Researcher: The target is the ATPase of a ferric-citrate ABC transporter from Burkholderiales, or possibly one domain of it.

Its sequence is: MNAPVAPRETGGPGPTLRADGLQVALGDHPVLHDLSLSLEPGWTAIVGPNGAGKSTLLRTLAGLLTPARGSVWLQQRRLAEWPARERARRIAWLAQQGDTSGDLTVRETVQLGRLPQLGLFALPGPADEAIVDEAMAATECSAWQHARLHELSGGERQRVLLARALAVRAPVLLLDEPTTHLDPPHQVALVRLLRRLARGHTVVSVLHDLPLALQADRLVVLQAGRLRAEGEHDDPALHHALVDVFDGALRIEPLPSPGGVQRYITVPHLPADAAP

The starting minibinder, 74 residues long, is: SLFDEIEDNVFEIYSKQPPDKAYEKMLKYIEDIRETVKEGENGDPEETERKIEKLLEKFRKLKDESKEAKAKSQ

Predicted structure:
């Protein structure tokens, strides 16, 4: 059982996932430059302009890219030193959507999430079926669990792939643009789900929708492959950095939040009709 | 061991989240491993090892195909 989300120096055993001095290239193109970051239980959103290295960072944390320098640490052990199955049991990963042309049903796809726990030889039991049922319910895809993935809209597929990630029951959940193709009701449902998961997990998401990203517990702002700022969602210094990396094209405003935690939203900063 | 290597390949393919057809092949090859091991309990150990080595090559090929397909889609 993971510790509750707490201030960094109190409630838990230290960061679940840590990047230490990362230098990462795609081919010969450097993308991340000396990047260090600690990820603790709770929901952290990674944001920044296009080309800032957000997806490259997330893929490196997932073990899909090998850094040229530096290391990723999972539970105080270098990520590269974990056997592949043991990494898969501890890190659930939702990639940006790809080709879904096969014949798997929704339920069969979600069941793949149990494979790290089962390994090569164990067969699913009632506990695995219950986990799959819960994952499908949480992402609202139970009703069409027998449909084939190729029959689904992009948003429906996204929810199924998220359910597959949830079925892993990993302590770490890495989500690359999980709101893609979702309409507003499903975006709200996703935010509520991630907040619930954050109470017992380390959840990290790359998000382009800044109003949704500000609903996370913490944000990490990347710029040009470097860590520009990190902090709580309501931190004024974080807000200043966020405005700066987008060249003042946005403002950050408080939301009405009666009786609750103060939340903020980004809006376009539109000057008078003097086009760029 | 051969099984450790097969397991590593399986979960490298799995973690890359390849197209559904690659998952379908992966699941089929896993079933072939299970059948080969079951048949080998009463058979020649060298023949069983040879069959497992052939399955390992299928996983290596599938891993390579999954990496190439993912790179093109990104």
């Amino acid at each position: 059982m993971n510790a509750p989300v707490a201030p960094r120096e109190t409630g838990g055993p230290g960061p679940t996932l840590r990047a230490d001095g990362l230098q990462v290239a795609l081919g010969d193109h450097p993308v991340l430059h000396d990047l260090s970051l600690s990820l603790e239980p709770g929901w952290t959103a990674i944001v920044g302009p296009n080309g800032a290295g957000k997806s490259t960072l997330l893929r490196t944390l997932a073990g899909l890219l090998t850094p040229a320098r530096g290391s990723v640490w999972l539970q105080q052990r270098r990520l590269a030193e974990w056997p592949a199955r043991e990494r898969a049991r501890r890190i659930a990963w939702l990639a940006q959507q790809g080709d879904t042309s096969g014949d798997l049903t929704v339920r069969e796809t979600v069941q793949l999430g149990r494979l790290p726990q089962l390994g090569l030889f164990a067969l699913p039991g009632p506990a695995d079926e219950a986990i799959v049922d819960e994952a499908m319910a949480a992402t609202e895809c139970s009703a069409w669990q027998h449909a084939r993935l190729h029959e689904l809209s992009g948003g429906e597929r996204q929810r199924v792939l998220l359910a597959r990630a949830l079925a892993v029951r990993a302590p770490v959940l890495l989500l690359d643009e999980p709101t893609t193709h979702l309409d507003p009701p499903h975006q709200v449902a996703l935010v509520r789900l991630l907040r619930r998961l954050a109470r017992g997990h380390t959840v990290v998401s790359v998000l382009h929708d800044l109003p949704l990203a500000l609903q996370a517990d913490r944000l990490v702002v990347l710029q040009a492959g470097r860590l520009r700022a990190e902090g709580e969602h309501d931190d004024p210094a974080l807000h200043h950095a966020l405005v700066d990396v987008f060249d003042g094209a946005l403002r950050i405003e408080p939301l009405p939040s009666p009786g609750g935690v103060q939340r903020y939203i980004t809006v376009p900063h539109l000057p008078a009709d003097a086009a760029p | 061991s051969l099984f450790d290597e097969i397991e590593d390949n399986v979960f490298e393919i799995y973690s890359k989240q390849p197209p559904d057809k690659a998952y379908e092949k992966m699941l089929k090859y896993i079933e072939d491993i299970r059948e080969t091991v079951k048949e080998g309990e009463n058979g020649d150990p060298e023949e069983t090892e040879r069959k497992i080595e052939k399955l390992l090559e299928k996983f290596r090929k599938l891993k390579d195909e999954s990496k190439e397909a993912k790179a093109k889609s990104q």

Where does it sit?

Modeller: Across target helices bearing Arg85, Leu112 and Leu115, and loops around Leu104 and Phe121. Every structure and outcome here is computed, not measured.

Researcher: Binder Tyr14 contacts target Ala88, Leu112, Leu115 and Pro116, while binder Arg34 touches target Phe121. Both hydrogen-bond to the target's backbone. If the start acquires Y14V+R34I, which way would binding move?

Modeller: Sharply downward, the prediction says. Neither new residue keeps a steady contact, and the binder shifts. Losing the ring probably matters, though the two mutations aren't separated here.

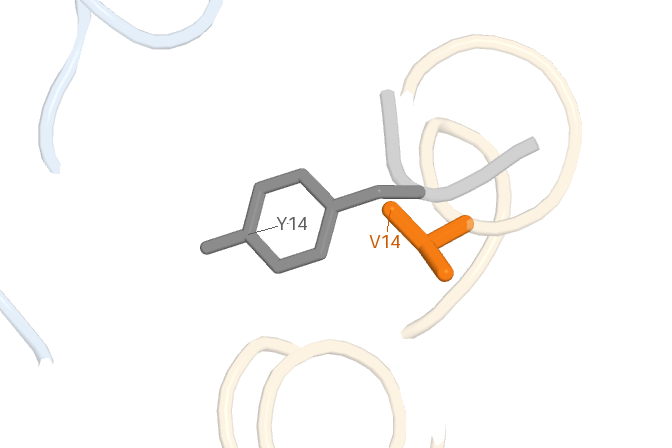
Y14V with the old binder laid onto the new pose, old side chain gray and new orange; target residues, blue in other close-ups, are too distant to draw. Here and below, any dashes link polar atoms that lie close in one sampled model; the discussion ignores those that don't recur across predictions.

Researcher: Binder Asp20 lies against target Thr100, Gly102 and Leu104. What's D20Q likely to do to binding?

Modeller: It's predicted to enhance it, so D20Q carries forward. Gln20 still touches target Leu104 and hydrogen-bonds to Thr109. That bond may help, or a short, charged aspartate may simply fit poorly here.

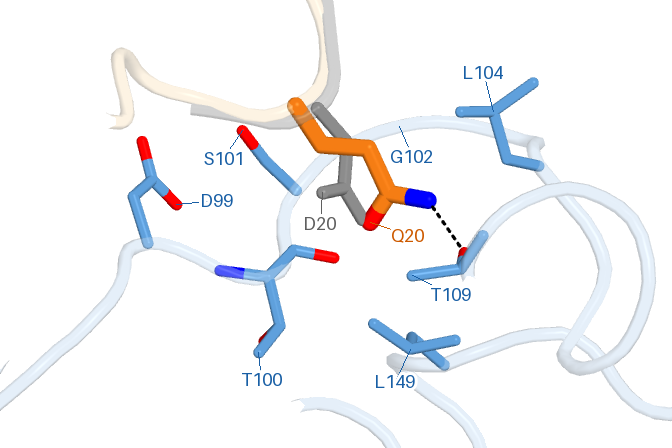
D20Q among target Thr100, Gly102, Leu104 and Thr109.

Researcher: Binder Asp8 grazes target Pro83 and Ala84, and binder Lys70 has no stable partner. Is binding impaired by D8E+K70F?

Modeller: No, predicted binding is enhanced, and both mutations stay. Glu8 rests on those two residues and hydrogen-bonds to Ala84's backbone. Phe70 meets target Leu64 and Leu65, and binder Gln74 reaches target Leu26. Longer reach and buried hydrophobic surface could each contribute.

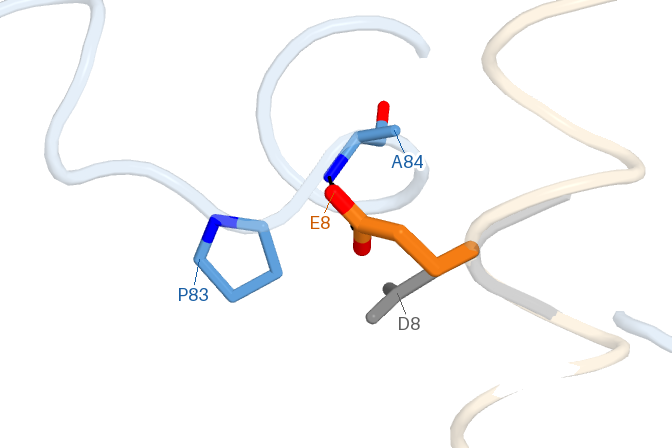
D8E beside target Pro83 and Ala84.

Researcher: Binder Val10 touches target Leu120, and binder Phe11 contacts target Ala84, Arg85, Leu115, Pro116 and Gly119. Is V10A+F11M predicted to strengthen or weaken binding?

Modeller: Predicted to weaken it greatly. Ala10 still meets Leu120 and Met11 loses only Gly119, but binder Arg34 and Val37 come off target Phe121. Reducing bulk at both neighbours may disturb the surrounding packing.

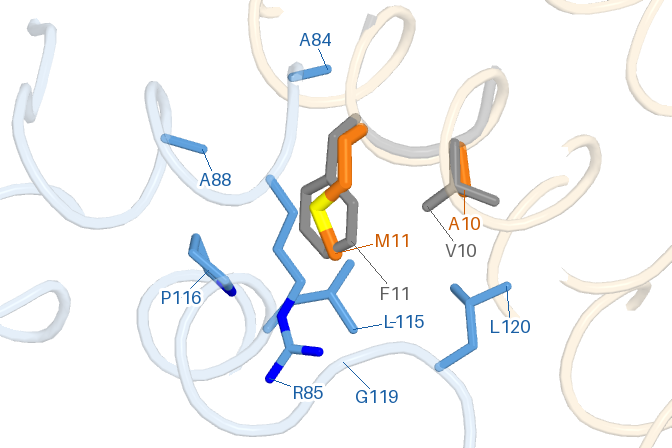
V10A+F11M with target Ala84, Arg85, Leu115, Pro116 and Leu120.

Researcher: Binder Phe3 leans on target Phe121. Up, down, or flat: binding after F3L?

Modeller: Flat in the prediction, so it isn't kept. Leu3 holds the same contact, although binder Ile6 leaves target Leu120. An aromatic ring seems unnecessary here.

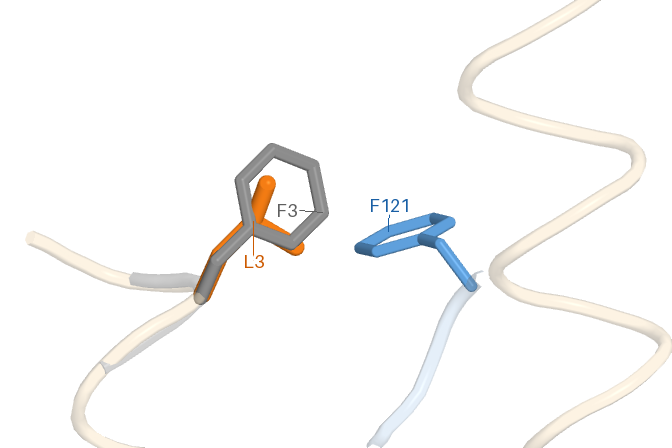
F3L next to target Phe121.

Researcher: Binder Glu7 forms a salt bridge with target Arg85 and, like binder Val10, touches target Leu120. Binder Ser15 skims target Leu64, Ala88 and Trp93. If the best design so far acquires E7R+V10R+S15A, where would binding go?

Modeller: Far downward, as modelled. No reliable pose emerges, so the new contacts are unknown. Plausibly Arg7 repels target Arg85 while Arg10 forces a charge against a hydrophobic patch.

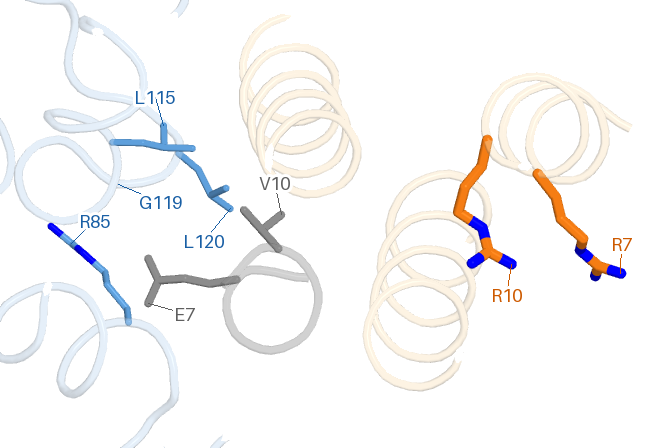
E7R+V10R laid onto the earlier design's pose, with target Arg85, Leu115, Gly119 and Leu120.

Researcher: Binder Phe3 touches target Phe121, and binder Tyr14 nestles by target Leu112 and Pro116. Binder Gln20 now contacts target Gly102 and Leu104, hydrogen-bonding to the latter's backbone. What's F3L+Y14W+Q20V likely to do?

Modeller: Likely nothing to predicted binding, so the best design so far stands. Leu3 retains Phe121. Trp14 keeps tyrosine's contacts, including the bond to Leu112's backbone, and adds target Val168. Val20 lies along target Thr100 to Gly102 and Leu104 without a hydrogen bond, while binder Phe70 loses target Leu65. Tryptophan appears to be a workable substitute, though gains and losses may cancel.

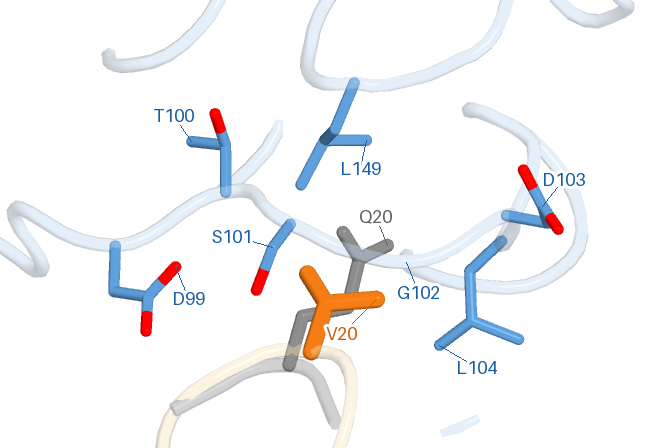
Q20V along the target loop from Asp99 to Leu104.

Researcher: Binder Tyr14 has that same niche, and binder Phe70 covers target Leu64 and Leu65. Is binding impaired by Y14Q+F70W?

Modeller: Yes, predicted binding is impaired. Trp70 keeps both leucines. Gln14 still hydrogen-bonds to target Leu112 but packs only against Pro116, suggesting that the bond cannot replace a ring. Trp70 may share the blame.

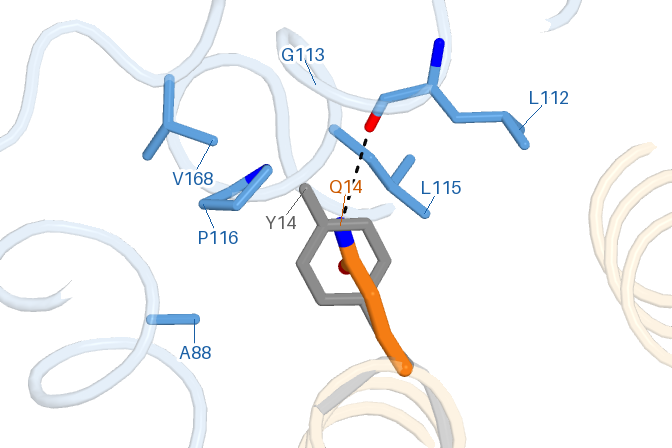
Y14Q with target Ala88, Leu112, Leu115 and Pro116.

Researcher: Binder Ile6 touches target Leu120, binder Glu7 pairs with target Arg85, and binder Lys16 brushes target Leu64. Should I6V+E7R+K16E strengthen or weaken binding?

Modeller: It's predicted to weaken it. Val6 and Glu16 make much the same contacts as before, but Arg7 puts a positive charge beside Arg85. Trading a salt bridge for repulsion is the likeliest cause, although it isn't isolated.

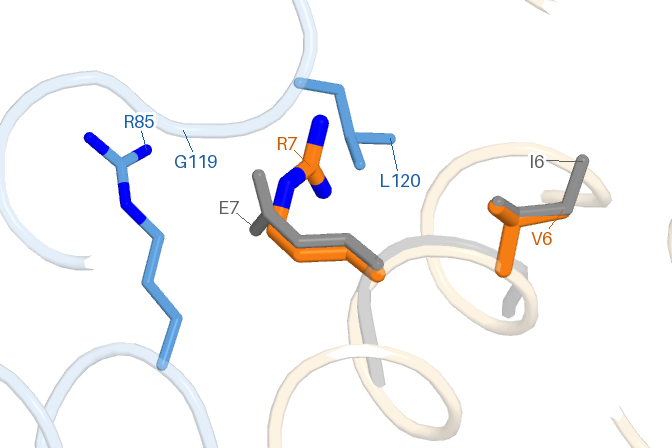
I6V+E7R near target Arg85, Gly119 and Leu120.

Researcher: Besides that Glu7 bridge, binder Gln20 holds target Gly102 and Leu104, and binder Tyr23 lies on target Leu112 and Arg164. Up, down, or flat after E7D+Q20E+Y23K?

Modeller: Down steeply, by prediction. Asp7 scarcely reaches target Arg85, Glu20 only grazes target Asp99, and Lys23 brings like charge near target Arg164. Binder Tyr14 also stops packing against target Leu112. The shortened acid and the lost ring may both hurt.

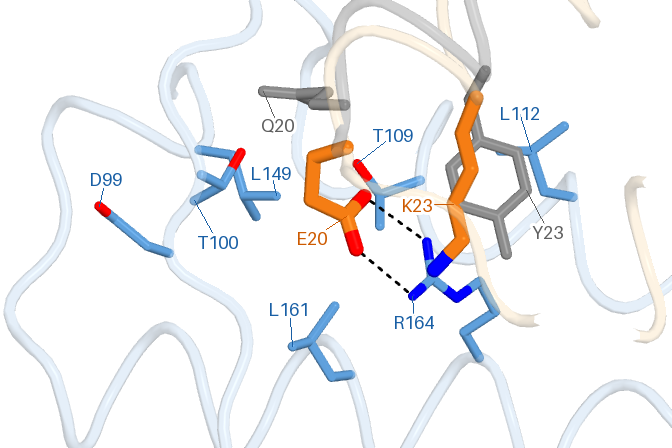
Q20E+Y23K with target Asp99, Thr109, Leu112 and Arg164.

Researcher: Binder Phe3 meets target Phe121, while binder Glu12 and Lys16 just brush target Ala84 and Leu64, respectively. With F3L+E12T+K16L, which direction would binding move?

Modeller: Upward, the prediction says, and all three carry forward. Leu3 keeps Phe121, Thr12 and Leu16 remain peripheral, and binder Ile6 loses target Leu120. These contacts don't explain the gain.

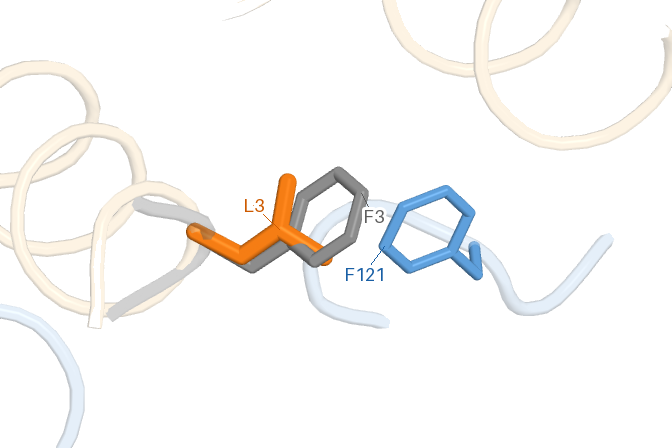
F3L beside target Phe121.

Researcher: Binder Phe11 sits between target Arg85 and Pro116. Binder Gln20 again hydrogen-bonds to target Thr109, and binder Glu57 makes no lasting contact. What's F11M+Q20E+E57K likely to do?

Modeller: Computed binding hardly changes, so none is kept. Met11 preserves phenylalanine's contacts, Glu20 hydrogen-bonds to the target backbone from Gly102 to Leu104, and Lys57 finds no partner. Binder Tyr14 loses its hydrogen bond. Methionine and glutamate seem tolerable here, so their earlier setbacks may depend on the accompanying mutations.

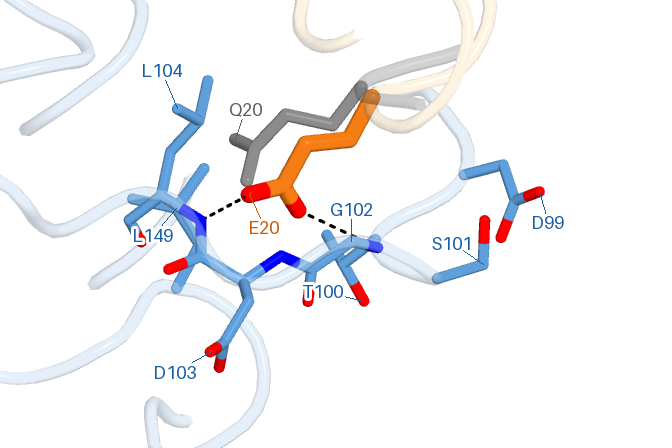
Q20E by target Gly102, Asp103 and Leu104.

Researcher: Binder Thr12 skims target Ala84, and binder Pro19 rests on target Asp99. Is binding impaired by T12M+P19D?

Modeller: No, it's predicted to be preserved, though neither mutation is adopted. Met12 stays marginal, and Asp19 touches Asp99 despite their like charges. Water may screen the repulsion between these loops.

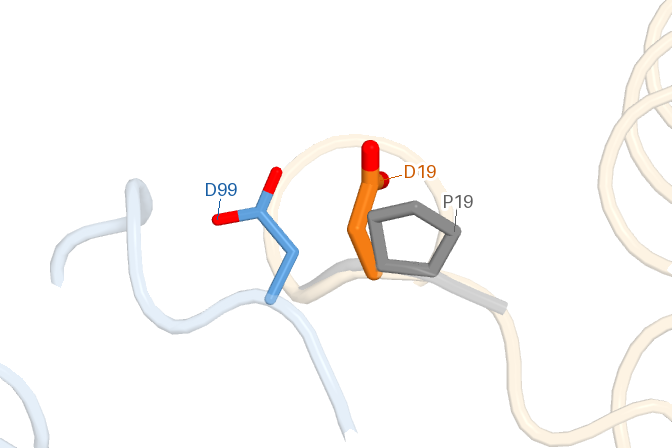
P19D next to target Asp99.

Researcher: Binder Arg34 hydrogen-bonds to target Leu120's backbone and touches Phe121. Is R34V predicted to strengthen or weaken binding?

Modeller: Neither; predicted binding stays about the same, and Arg34 remains. Val34 keeps Phe121 without the hydrogen bond, which therefore looks dispensable. That points toward the lost tyrosine as the trouble in Y14V+R34I.

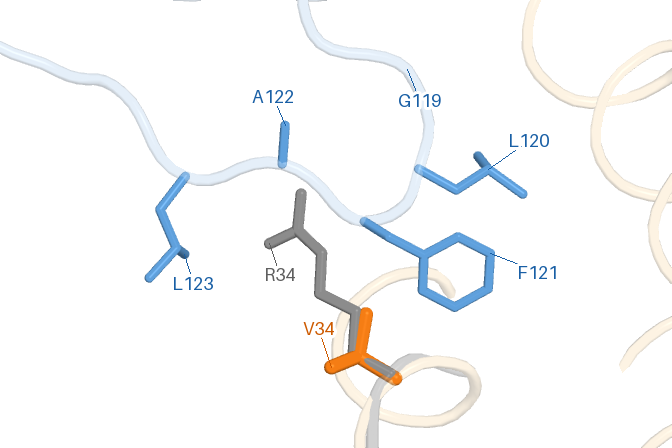
R34V with the target loop from Gly119 to Leu123.

Researcher: Which design is best overall?

Modeller: The one carrying F3L+D8E+E12T+K16L+D20Q+K70F. Its predicted binding is far better than the start's, and its interface is confidently modelled.

Its sequence is: SLLDEIEENVFTIYSLQPPQKAYEKMLKYIEDIRETVKEGENGDPEETERKIEKLLEKFRKLKDESKEAFAKSQ

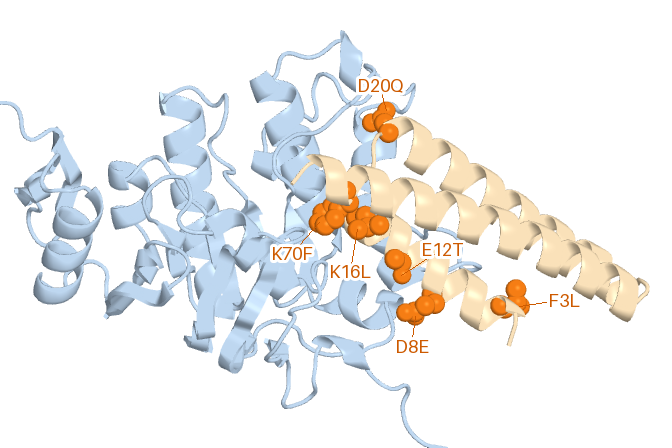
The whole final complex, target pale blue and binder pale orange, with side chains that differ from the start as orange spheres.

Researcher: What does this target want from a binder?

Modeller: The predictions favor a large aromatic at binder position 14, against target Leu112, Leu115 and Pro116, and glutamate at 7, facing target Arg85. Between them they favor hydrophobic bulk: valine at 10, and phenylalanine or perhaps methionine at 11. On the binder's second helix, they favor glutamine over aspartate at 20, and keeping Tyr23 on target Leu112. Binder Glu8 and Phe70 together widen the interface, while positions 3 and 34 accept smaller hydrophobic residues against target Phe121.

They argue against arginine or aspartate at binder position 7, alanine or arginine at 10, a nonaromatic residue at 14, and lysine at 23. Those warnings all come from combined mutations, so each remains an inference.